# Changing side chains on a nanobody against a UPF0102 protein

The starting design was a nanobody (VHH) modelled against strands, loops and part of a helix of the UPF0102 protein D3H65_14215 from Bacteroidota. All structures and binding effects here were computed, and only experiments could confirm them.

Target sequence: MARHNETGKKGELLAADYLQQQGFTILHSNWRHQRYEIDIIATRGDILHFIEVKTRQSLSYGLPEESVTHKKIRSIVTAGVAFQYQYPAWKRVQYDVLSIVITGQETPEYLFIEDVYL

Starting nanobody: EVQLVESGGGVVQPGGSLRLSCAASGFTISDYILYWYRQAAGIERELIAAIKVSGSIRYVDSVKGRFTISRDNSENTMYLQMNSLRAEDTGLYYCATLRLTDDEEYRLYWGQGTLVTVSS

Backbone model:
């Protein structure tokens, strides 16, 4: 409960910092509208990115999560459509996953998986 | 079963060139997005280039203009042509693809990696 919330909050901050270093402009963190939730909405060039952030704490070395459920991707896509309805100027969109492993005192490990949908 | 096998790594001097290959088996490469990742010592694995099913290509800024990704569907092989190599390009290079598993997950599949060393 509390540890889960702390890991999620730290993961969101780390994701935003990582994405900015990769040339993204963050538009929203934890975007919520009605039943829709998207961890990060960001832009790079003329592409709007809907990004799922996966964060884990590890007591030992471990690779970041290398997968995402089909159900989760469908959920993000549905939420992205709702976002585009509110902001119809965005024509090019992409769905990505950023996986993070927090290993205590070491620098986090990141794995960015672009264009997960198709 | 799905396999990716990289080759073409080696030792080169700065300014040199290498061509990496990623031979795929167990699937048709034109049906899936393909990636090249790079991992330098002490650094996380970073995406450097991707080629989508459509043929659209993306590079990260640090390799743009120097690296060229391509695929040969008849050989079921992806390539990375690396020109104007720099010391910071040293690392283990992996090809990868994203596939939907029987368990309803999109999952990365990796090759074993091929080592590129750029030094005098």
């Amino acid at each position: 409960m509390a540890r889960h919330n702390e890991t999620g909050k730290k993961g969101e901050l780390l994701a935003a910092d990582y994405l900015q270093q990769q040339g993204f402009t963050i538009l929203h963190s934890n975007w919520r509208h009605q039943r829709y939730e998207i961890d990060i909405i960001a832009t790079r060039g003329d592409i709007l990115h809907f990004i799922e952030v996966k964060t884990r704490q590890s007591l030992s070395y471990g690779l970041p999560e290398e997968s995402v459920t089909h159900k989760k991707i469908r959920s993000i896509v549905t939420a992205g459509v709702a976002f585009q309805y509110q902001y119809p100027a965005w024509k090019r969109v992409q769905y990505d996953v950023l996986s993070i492993v927090i290993t205590g005192q070491e620098t986090p490990e990141y794995l960015f998986i672009e264009d997960v949908y198709l | 079963e799905v396999q990716l096998v990289e080759s073409g790594g080696g030792v080169v001097q700065p300014g040199g060139s290498l061509r990496l290959s990623c031979a795929a088996s167990g699937f048709t490469i034109s049906d899936y997005i393909l990636y090249w990742y790079r991992q330098a010592a002490g650094i996380e694995r970073e995406l450097i280039a991707a080629i989508k099913v459509s043929g659209s290509i993306r590079y990260v800024d640090s390799v743009k203009g120097r690296f060229t990704i391509s695929r040969d569907n008849s050989e079921n092989t992806m390539y990375l042509q690396m020109n104007s190599l720099r010391a910071e390009d040293t690392g283990l290079y992996y090809c990868a693809t994203l596939r939907l598993t029987d368990d309803e997950e999109y999952r990365l599949y990796w090759g074993q990696g091929t080592l590129v060393t750029v030094s005098s």

Numbering runs sequentially along each chain, with no antibody scheme. Residues belong to the binder unless labelled as the target's.

CDR3 lay along the target, with Glu104, Tyr106 and Leu108 making backbone-to-backbone hydrogen bonds to target His70, Val68 and Glu66, respectively. Leu98 rested on target Ile113 and Val116, while Tyr35 and Tyr37 hydrogen-bonded to the backbone of target Glu114 and Phe112. In CDR2, Lys52 formed a salt bridge with target Asp115, and Arg58 with target Glu114.

Each candidate was made from and compared with the template, meaning the best design so far.

## p.Glu104Tyr

Given p.Glu104Tyr, the binder was predicted to bind worse. Glu104 had held target His70 through both backbone pairing and a further hydrogen bond. Tyrosine replaced an acid with a bulky neutral ring, but the candidate could not be placed reliably enough to show the consequences. The template stayed.

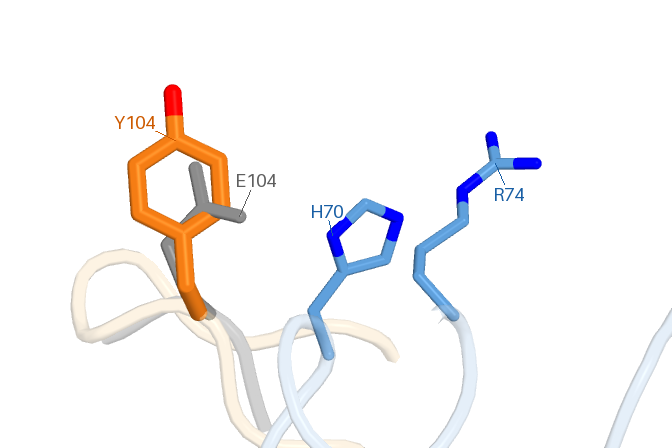
The p.Glu104Tyr site with target His70 and Arg74, showing the old side chain in gray, the new one in orange and target residues in blue. Throughout, dashed lines are the polar contacts of just the one model drawn; some don't hold up in repeat predictions, and the text doesn't count them.

## p.Glu105Ile and p.Arg107Pro

Together, p.Glu105Ile and p.Arg107Pro made a far looser predicted binder, and were dropped. Glu105 had hydrogen-bonded to target Ser67 and touched target Thr69, while Arg107 leaned on the same serine. No dependable pose emerged. Proline restricts the backbone and may have disturbed the pairing on either side, though neither change was isolated.

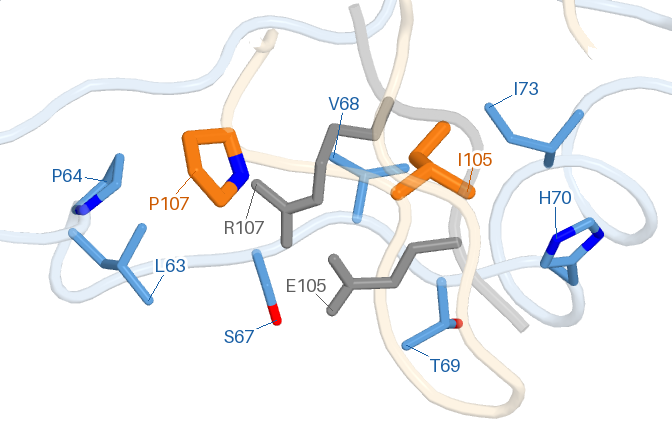
The p.Glu105Ile and p.Arg107Pro sites with target Ser67, Val68, Thr69 and His70.

## p.Arg58Met and p.Arg107Trp

Introduced into the template, p.Arg58Met and p.Arg107Trp produced a large loss in computed binding. Methionine could not keep the salt bridge to target Glu114, and tryptophan put a broad ring where arginine had met target Ser67. Either might have mattered, but the new geometry was uncertain. Neither was kept.

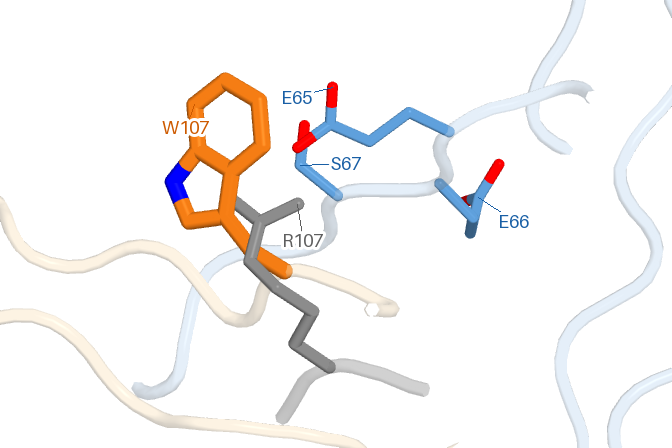
The p.Arg107Trp site with target Glu65, Glu66 and Ser67.

## p.Leu98Val and p.Arg107Pro

The predicted outcome of p.Leu98Val with p.Arg107Pro was a large loss of binding, so the template stood. The shorter valine may have reached target Ile113 and Val116 less well, and proline may have strained CDR3. Without a trustworthy pose, both explanations remained conjecture.

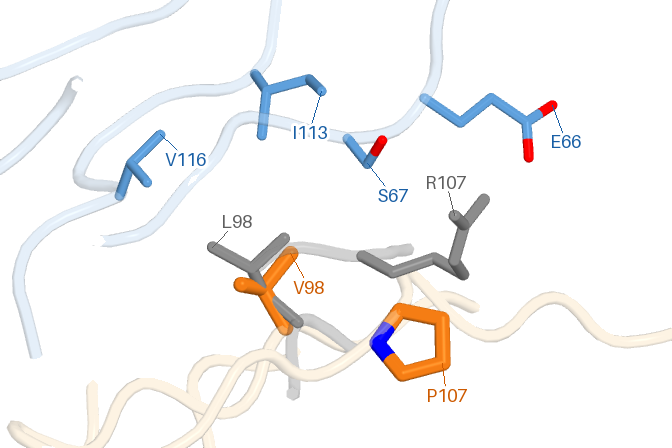
The p.Leu98Val and p.Arg107Pro candidate laid onto the earlier design's pose, with target Glu66, Ser67, Ile113 and Val116.

## p.Ile33Thr and p.Val53Leu

With p.Ile33Thr and p.Val53Leu, the binder was expected to bind better. In CDR1, Ile33 had pressed against target Asp115, whereas threonine only grazed target Glu114 and Asp115. Val53 had lacked a steady contact, but leucine reached target Leu118 and hydrogen-bonded through its backbone to target Asp115. Lys52 lost its salt bridge.

A small polar residue beside acids, a longer hydrophobic one beside leucine, or both could explain the gain. This candidate became the template.

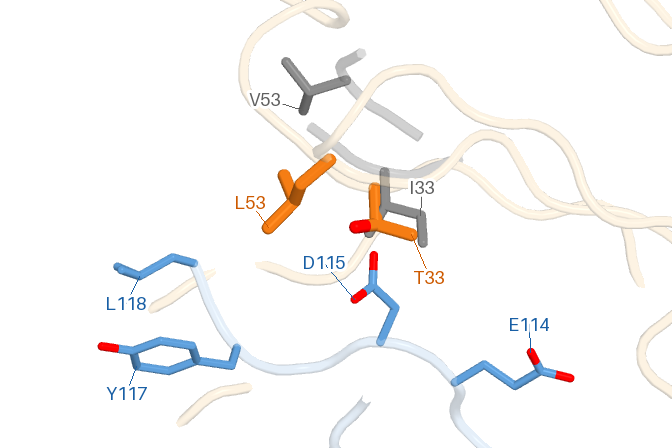
The p.Ile33Thr and p.Val53Leu sites with target Glu114, Asp115, Tyr117 and Leu118.

## p.Tyr106Val

The change p.Tyr106Val left the modelled binder neither tighter nor looser. Tyrosine had lain against target Val68, His70 and Ile73. Valine met target Ile73 and Leu118 and kept the backbone bond to target Val68, while Arg107 gained a hydrogen bond to target Ser67. The exchanges apparently balanced, and Tyr106 was retained.

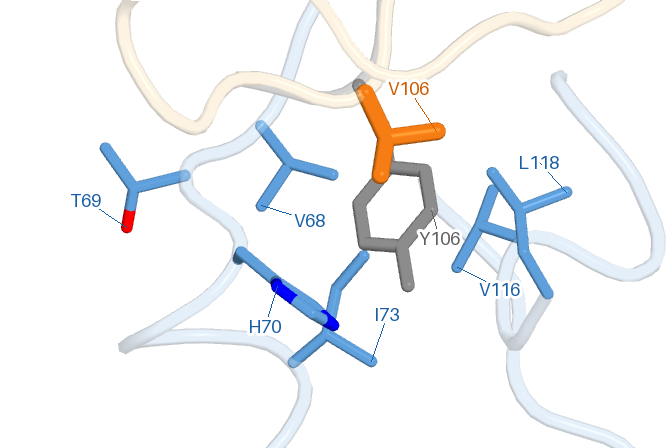
The p.Tyr106Val site with target Val68, His70, Ile73 and Leu118.

## p.Lys52Thr

Placed in the template, p.Lys52Thr produced a steep fall in predicted binding. Even without its salt bridge, Lys52 had hydrogen-bonded to target Gln94 and rested against target Asp115. Threonine was probably too short to do the same, although no reliable structure showed this. Lysine stayed.

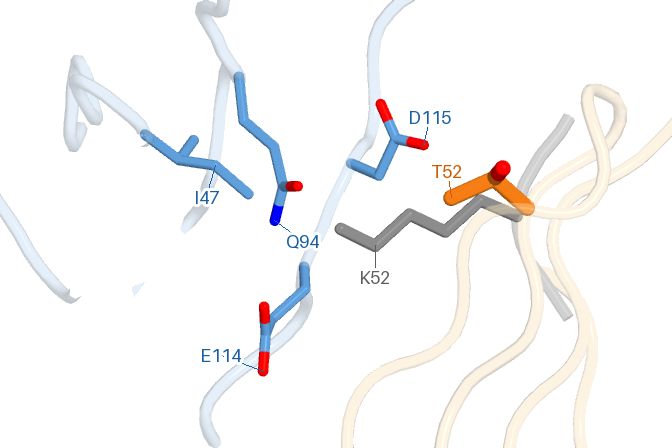
The p.Lys52Thr site with target Gln94, Glu114 and Asp115.

## p.Glu105Asn

The outcome of p.Glu105Asn was no real change in computed binding. Asparagine still touched target Thr69 but gave up the hydrogen bond and packing with target Ser67, while Thr33 gained a hydrogen bond to target Asp115. The glutamate's bond thus seemed dispensable or readily offset. The change was not adopted.

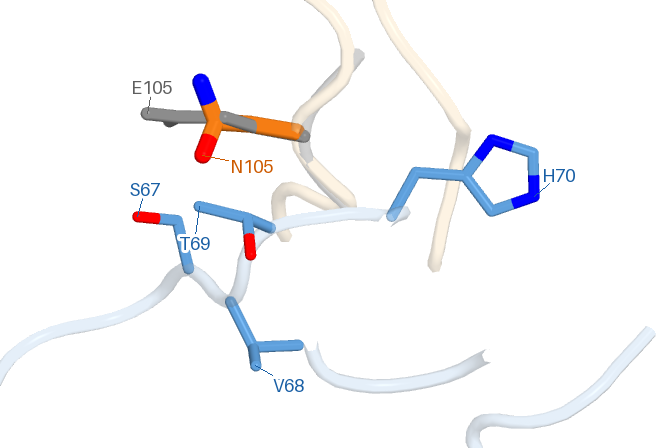
The p.Glu105Asn site with target Ser67, Val68, Thr69 and His70.

## p.Leu98Phe

Given p.Leu98Phe, the binder was predicted to bind better. Phenylalanine kept leucine's contacts with target Ile113 and Val116 and extended to target Glu66, Ser67 and Val68. The larger hydrophobic ring plausibly filled space between these two stretches of the target.

Elsewhere, Thr33 gained hydrogen bonds to target Asp115 and Tyr35 reached target Ile113, while Glu105, Tyr106 and Arg107 gave up some packing. This candidate became the template.

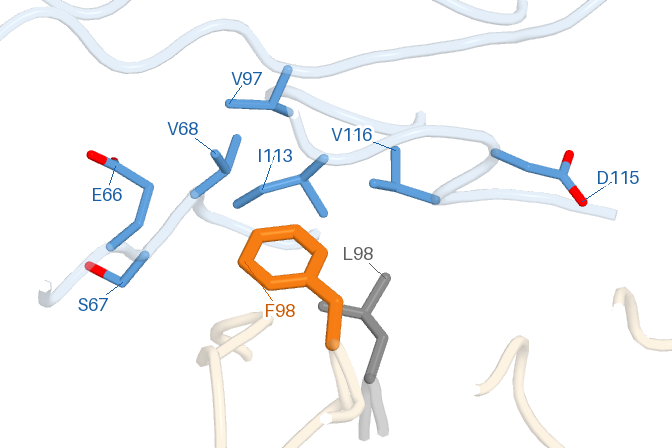
The p.Leu98Phe site with target Glu66, Ser67, Val68, Ile113 and Val116.

## p.Ser56Arg

The change p.Ser56Arg made a looser predicted binder than the template and was discarded. Serine had no stable contact, whereas arginine sat near target Arg92, suggesting repulsion between positive charges. Other contacts shifted both ways: Trp110 gained a hydrogen bond to target Glu66, but Thr33 lost its bond to the backbone of target Asp115.

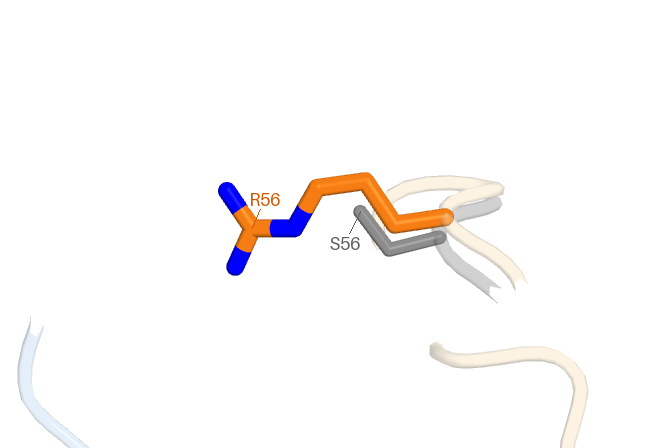
The p.Ser56Arg site, with no target residue close enough to be drawn.

## p.Tyr106Trp and p.Arg107Ser

Introduced together, p.Tyr106Trp and p.Arg107Ser produced a large loss in modelled binding. Tyr106 had nestled against target His70 and Ile73, while Arg107 only brushed target Glu66 and Ser67. Tryptophan may have crowded the helix, or serine may have altered the loop, but no convincing pose distinguished these possibilities. The template was unchanged.

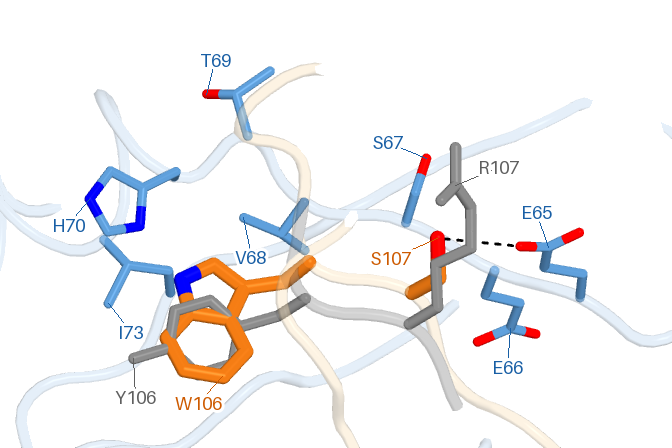
The p.Tyr106Trp and p.Arg107Ser sites with target Glu66, Ser67, His70 and Ile73.

## p.Phe98Leu and p.Glu105Gly

The computed outcome of p.Phe98Leu with p.Glu105Gly was a large loss of binding. The pair removed both the ring spanning target Val68 and Ile113 and the side chain bonded to target Ser67. Undoing an earlier gain probably contributed, and glycine may have made CDR3 too flexible. The candidate had no credible pose and was set aside.

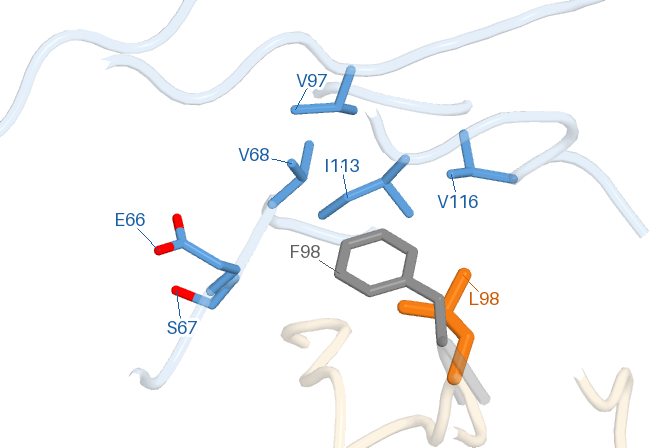
The p.Phe98Leu site with target Ser67, Val68, Ile113 and Val116.

## p.Tyr35Phe

With p.Tyr35Phe, the binder was expected to bind far worse. The ring still touched target Glu114, but without the hydroxyl it lost the hydrogen bond to that residue's backbone. Its contact with target Ile113 also went, as did the hydrogen bonds of Thr33 and Glu44. Added contacts from Arg107 and Trp110 did not compensate, suggesting that the hydroxyl helped align the wider interface. Tyrosine stayed.

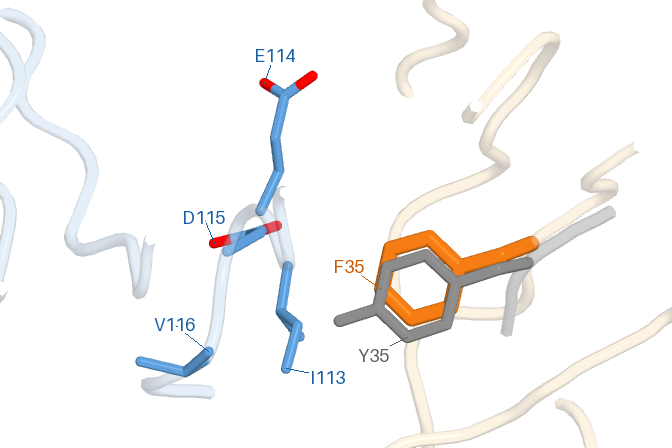
The p.Tyr35Phe site with target Ile113, Glu114, Asp115 and Val116.

## p.Arg58Tyr

The change p.Arg58Tyr loosened predicted binding and was not kept. Arg58 had formed a salt bridge with target Glu114 despite lying near the like charge of target Arg44. Tyrosine settled against target Arg44 but lost the glutamate. The salt bridge was apparently worth more than relief from repulsion.

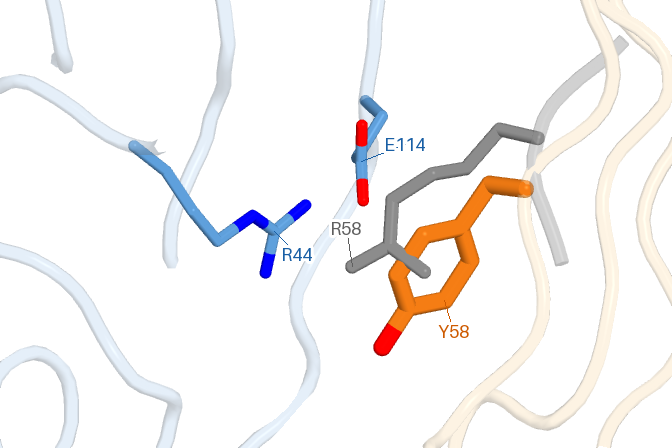
The p.Arg58Tyr site with target Arg44 and Glu114.

## p.Arg99Leu and p.Glu105Ile

Introduced into the template, p.Arg99Leu and p.Glu105Ile produced a gain in predicted binding. Position 99 had no steady target contact before or after. Isoleucine gave up glutamate's hydrogen bond to target Ser67 and only skimmed target Ser67 through His70. The contacts did not explain the gain, and neither change could be credited alone. Both were carried into the new template.

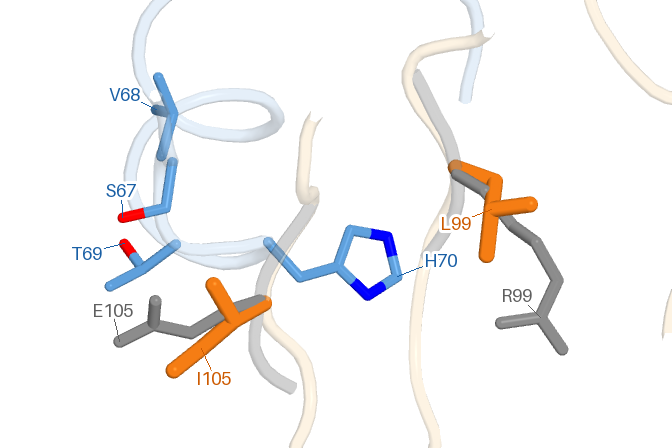
The p.Arg99Leu and p.Glu105Ile sites with target Ser67, Val68, Thr69 and His70.

## p.Leu108Tyr

The modelled outcome of p.Leu108Tyr was a loss of binding. Tyrosine kept the backbone bond to target Glu66 and the contact with target Ile113, but traded packing against target Glu66 for target Leu111. Although some contacts appeared elsewhere, Tyr35 lost target Ile113 and Phe98 lost target Ser67. The extra bulk may have unsettled these residues, and leucine was retained.

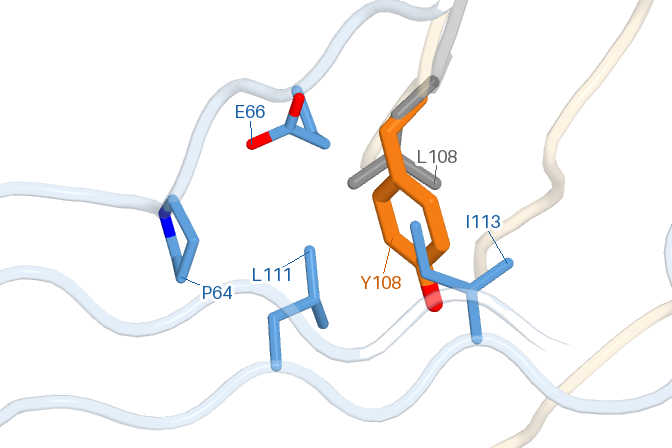
The p.Leu108Tyr site with target Pro64, Glu66, Leu111 and Ile113.

## p.Ile57Thr

Given p.Ile57Thr, the binder was predicted to bind worse, so the template stood. Neither residue steadily touched the target, and the contacts offered no explanation. An indirect effect on the shape of CDR2 was possible.

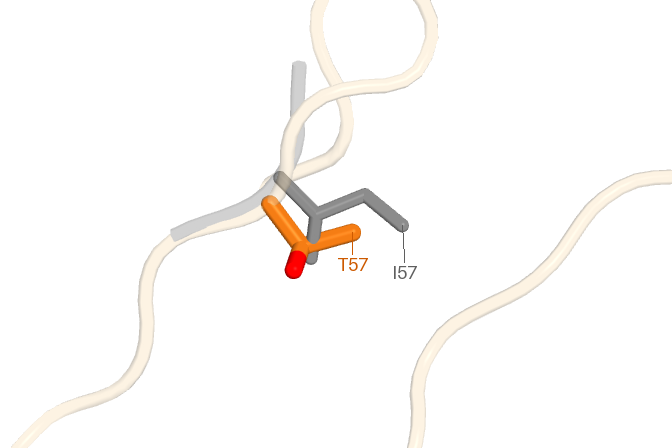
The p.Ile57Thr site, with no target residue near enough to appear.

## p.Glu104Arg

The change p.Glu104Arg made a looser computed binder and was dropped. Arginine preserved the hydrogen bonding to target His70 and added packing there, while Glu44 gained contact with target Tyr110. These contacts did not account for the loss. Since tyrosine had also fared worse here, the site may have preferred an acidic or smaller side chain.

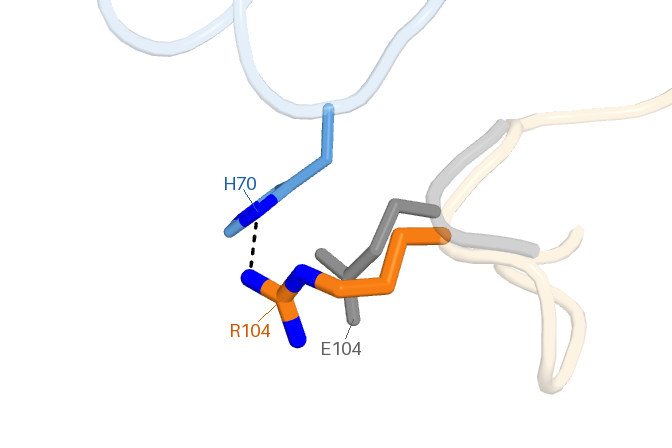
The p.Glu104Arg site with target His70.

## The final design

The best design carried p.Ile33Thr, p.Val53Leu, p.Leu98Phe, p.Arg99Leu and p.Glu105Ile. It was predicted to bind far better than the start, with a confidently modelled interface.

Final sequence: EVQLVESGGGVVQPGGSLRLSCAASGFTISDYTLYWYRQAAGIERELIAAIKLSGSIRYVDSVKGRFTISRDNSENTMYLQMNSLRAEDTGLYYCATFLLTDDEIYRLYWGQGTLVTVSS

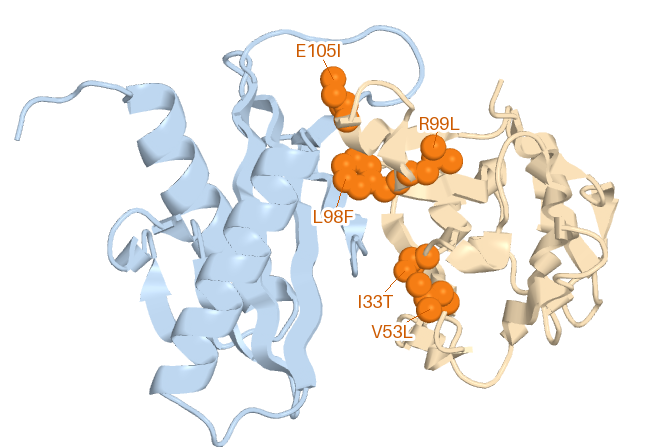
The whole final complex, with the target in pale blue, the binder in pale orange and side chains that differ from the start as orange spheres.

## What this target wants from a binder

The predictions favored a CDR3 whose backbone paired with target Glu66, Val68 and His70, supported by phenylalanine at 98 and leucine at 108 against target Ile113. Glutamate was preferred at 104. Position 106 accepted valine as well as tyrosine, and position 105 did not need an acid. Framework residues, including Tyr37, Tyr94 and Trp110, covered target Leu63, Pro64 and Leu111 but were never varied.

Around target Gln94, Glu114 and Asp115, the predictions favored specific polar groups: the hydroxyl of Tyr35, the long reach of Lys52 and the positive charge of Arg58. Thr33 added hydrogen bonds there, although it entered as part of a pair, as did Leu53, Leu99 and Ile105.

The predictions argued against removing those polar groups, putting tyrosine at 108, placing a positive charge at 56 near target Arg92, or replacing Ile57 with threonine. Every candidate that replaced Arg107 fared far worse, but each carried a second change, so keeping it was only the cautious choice.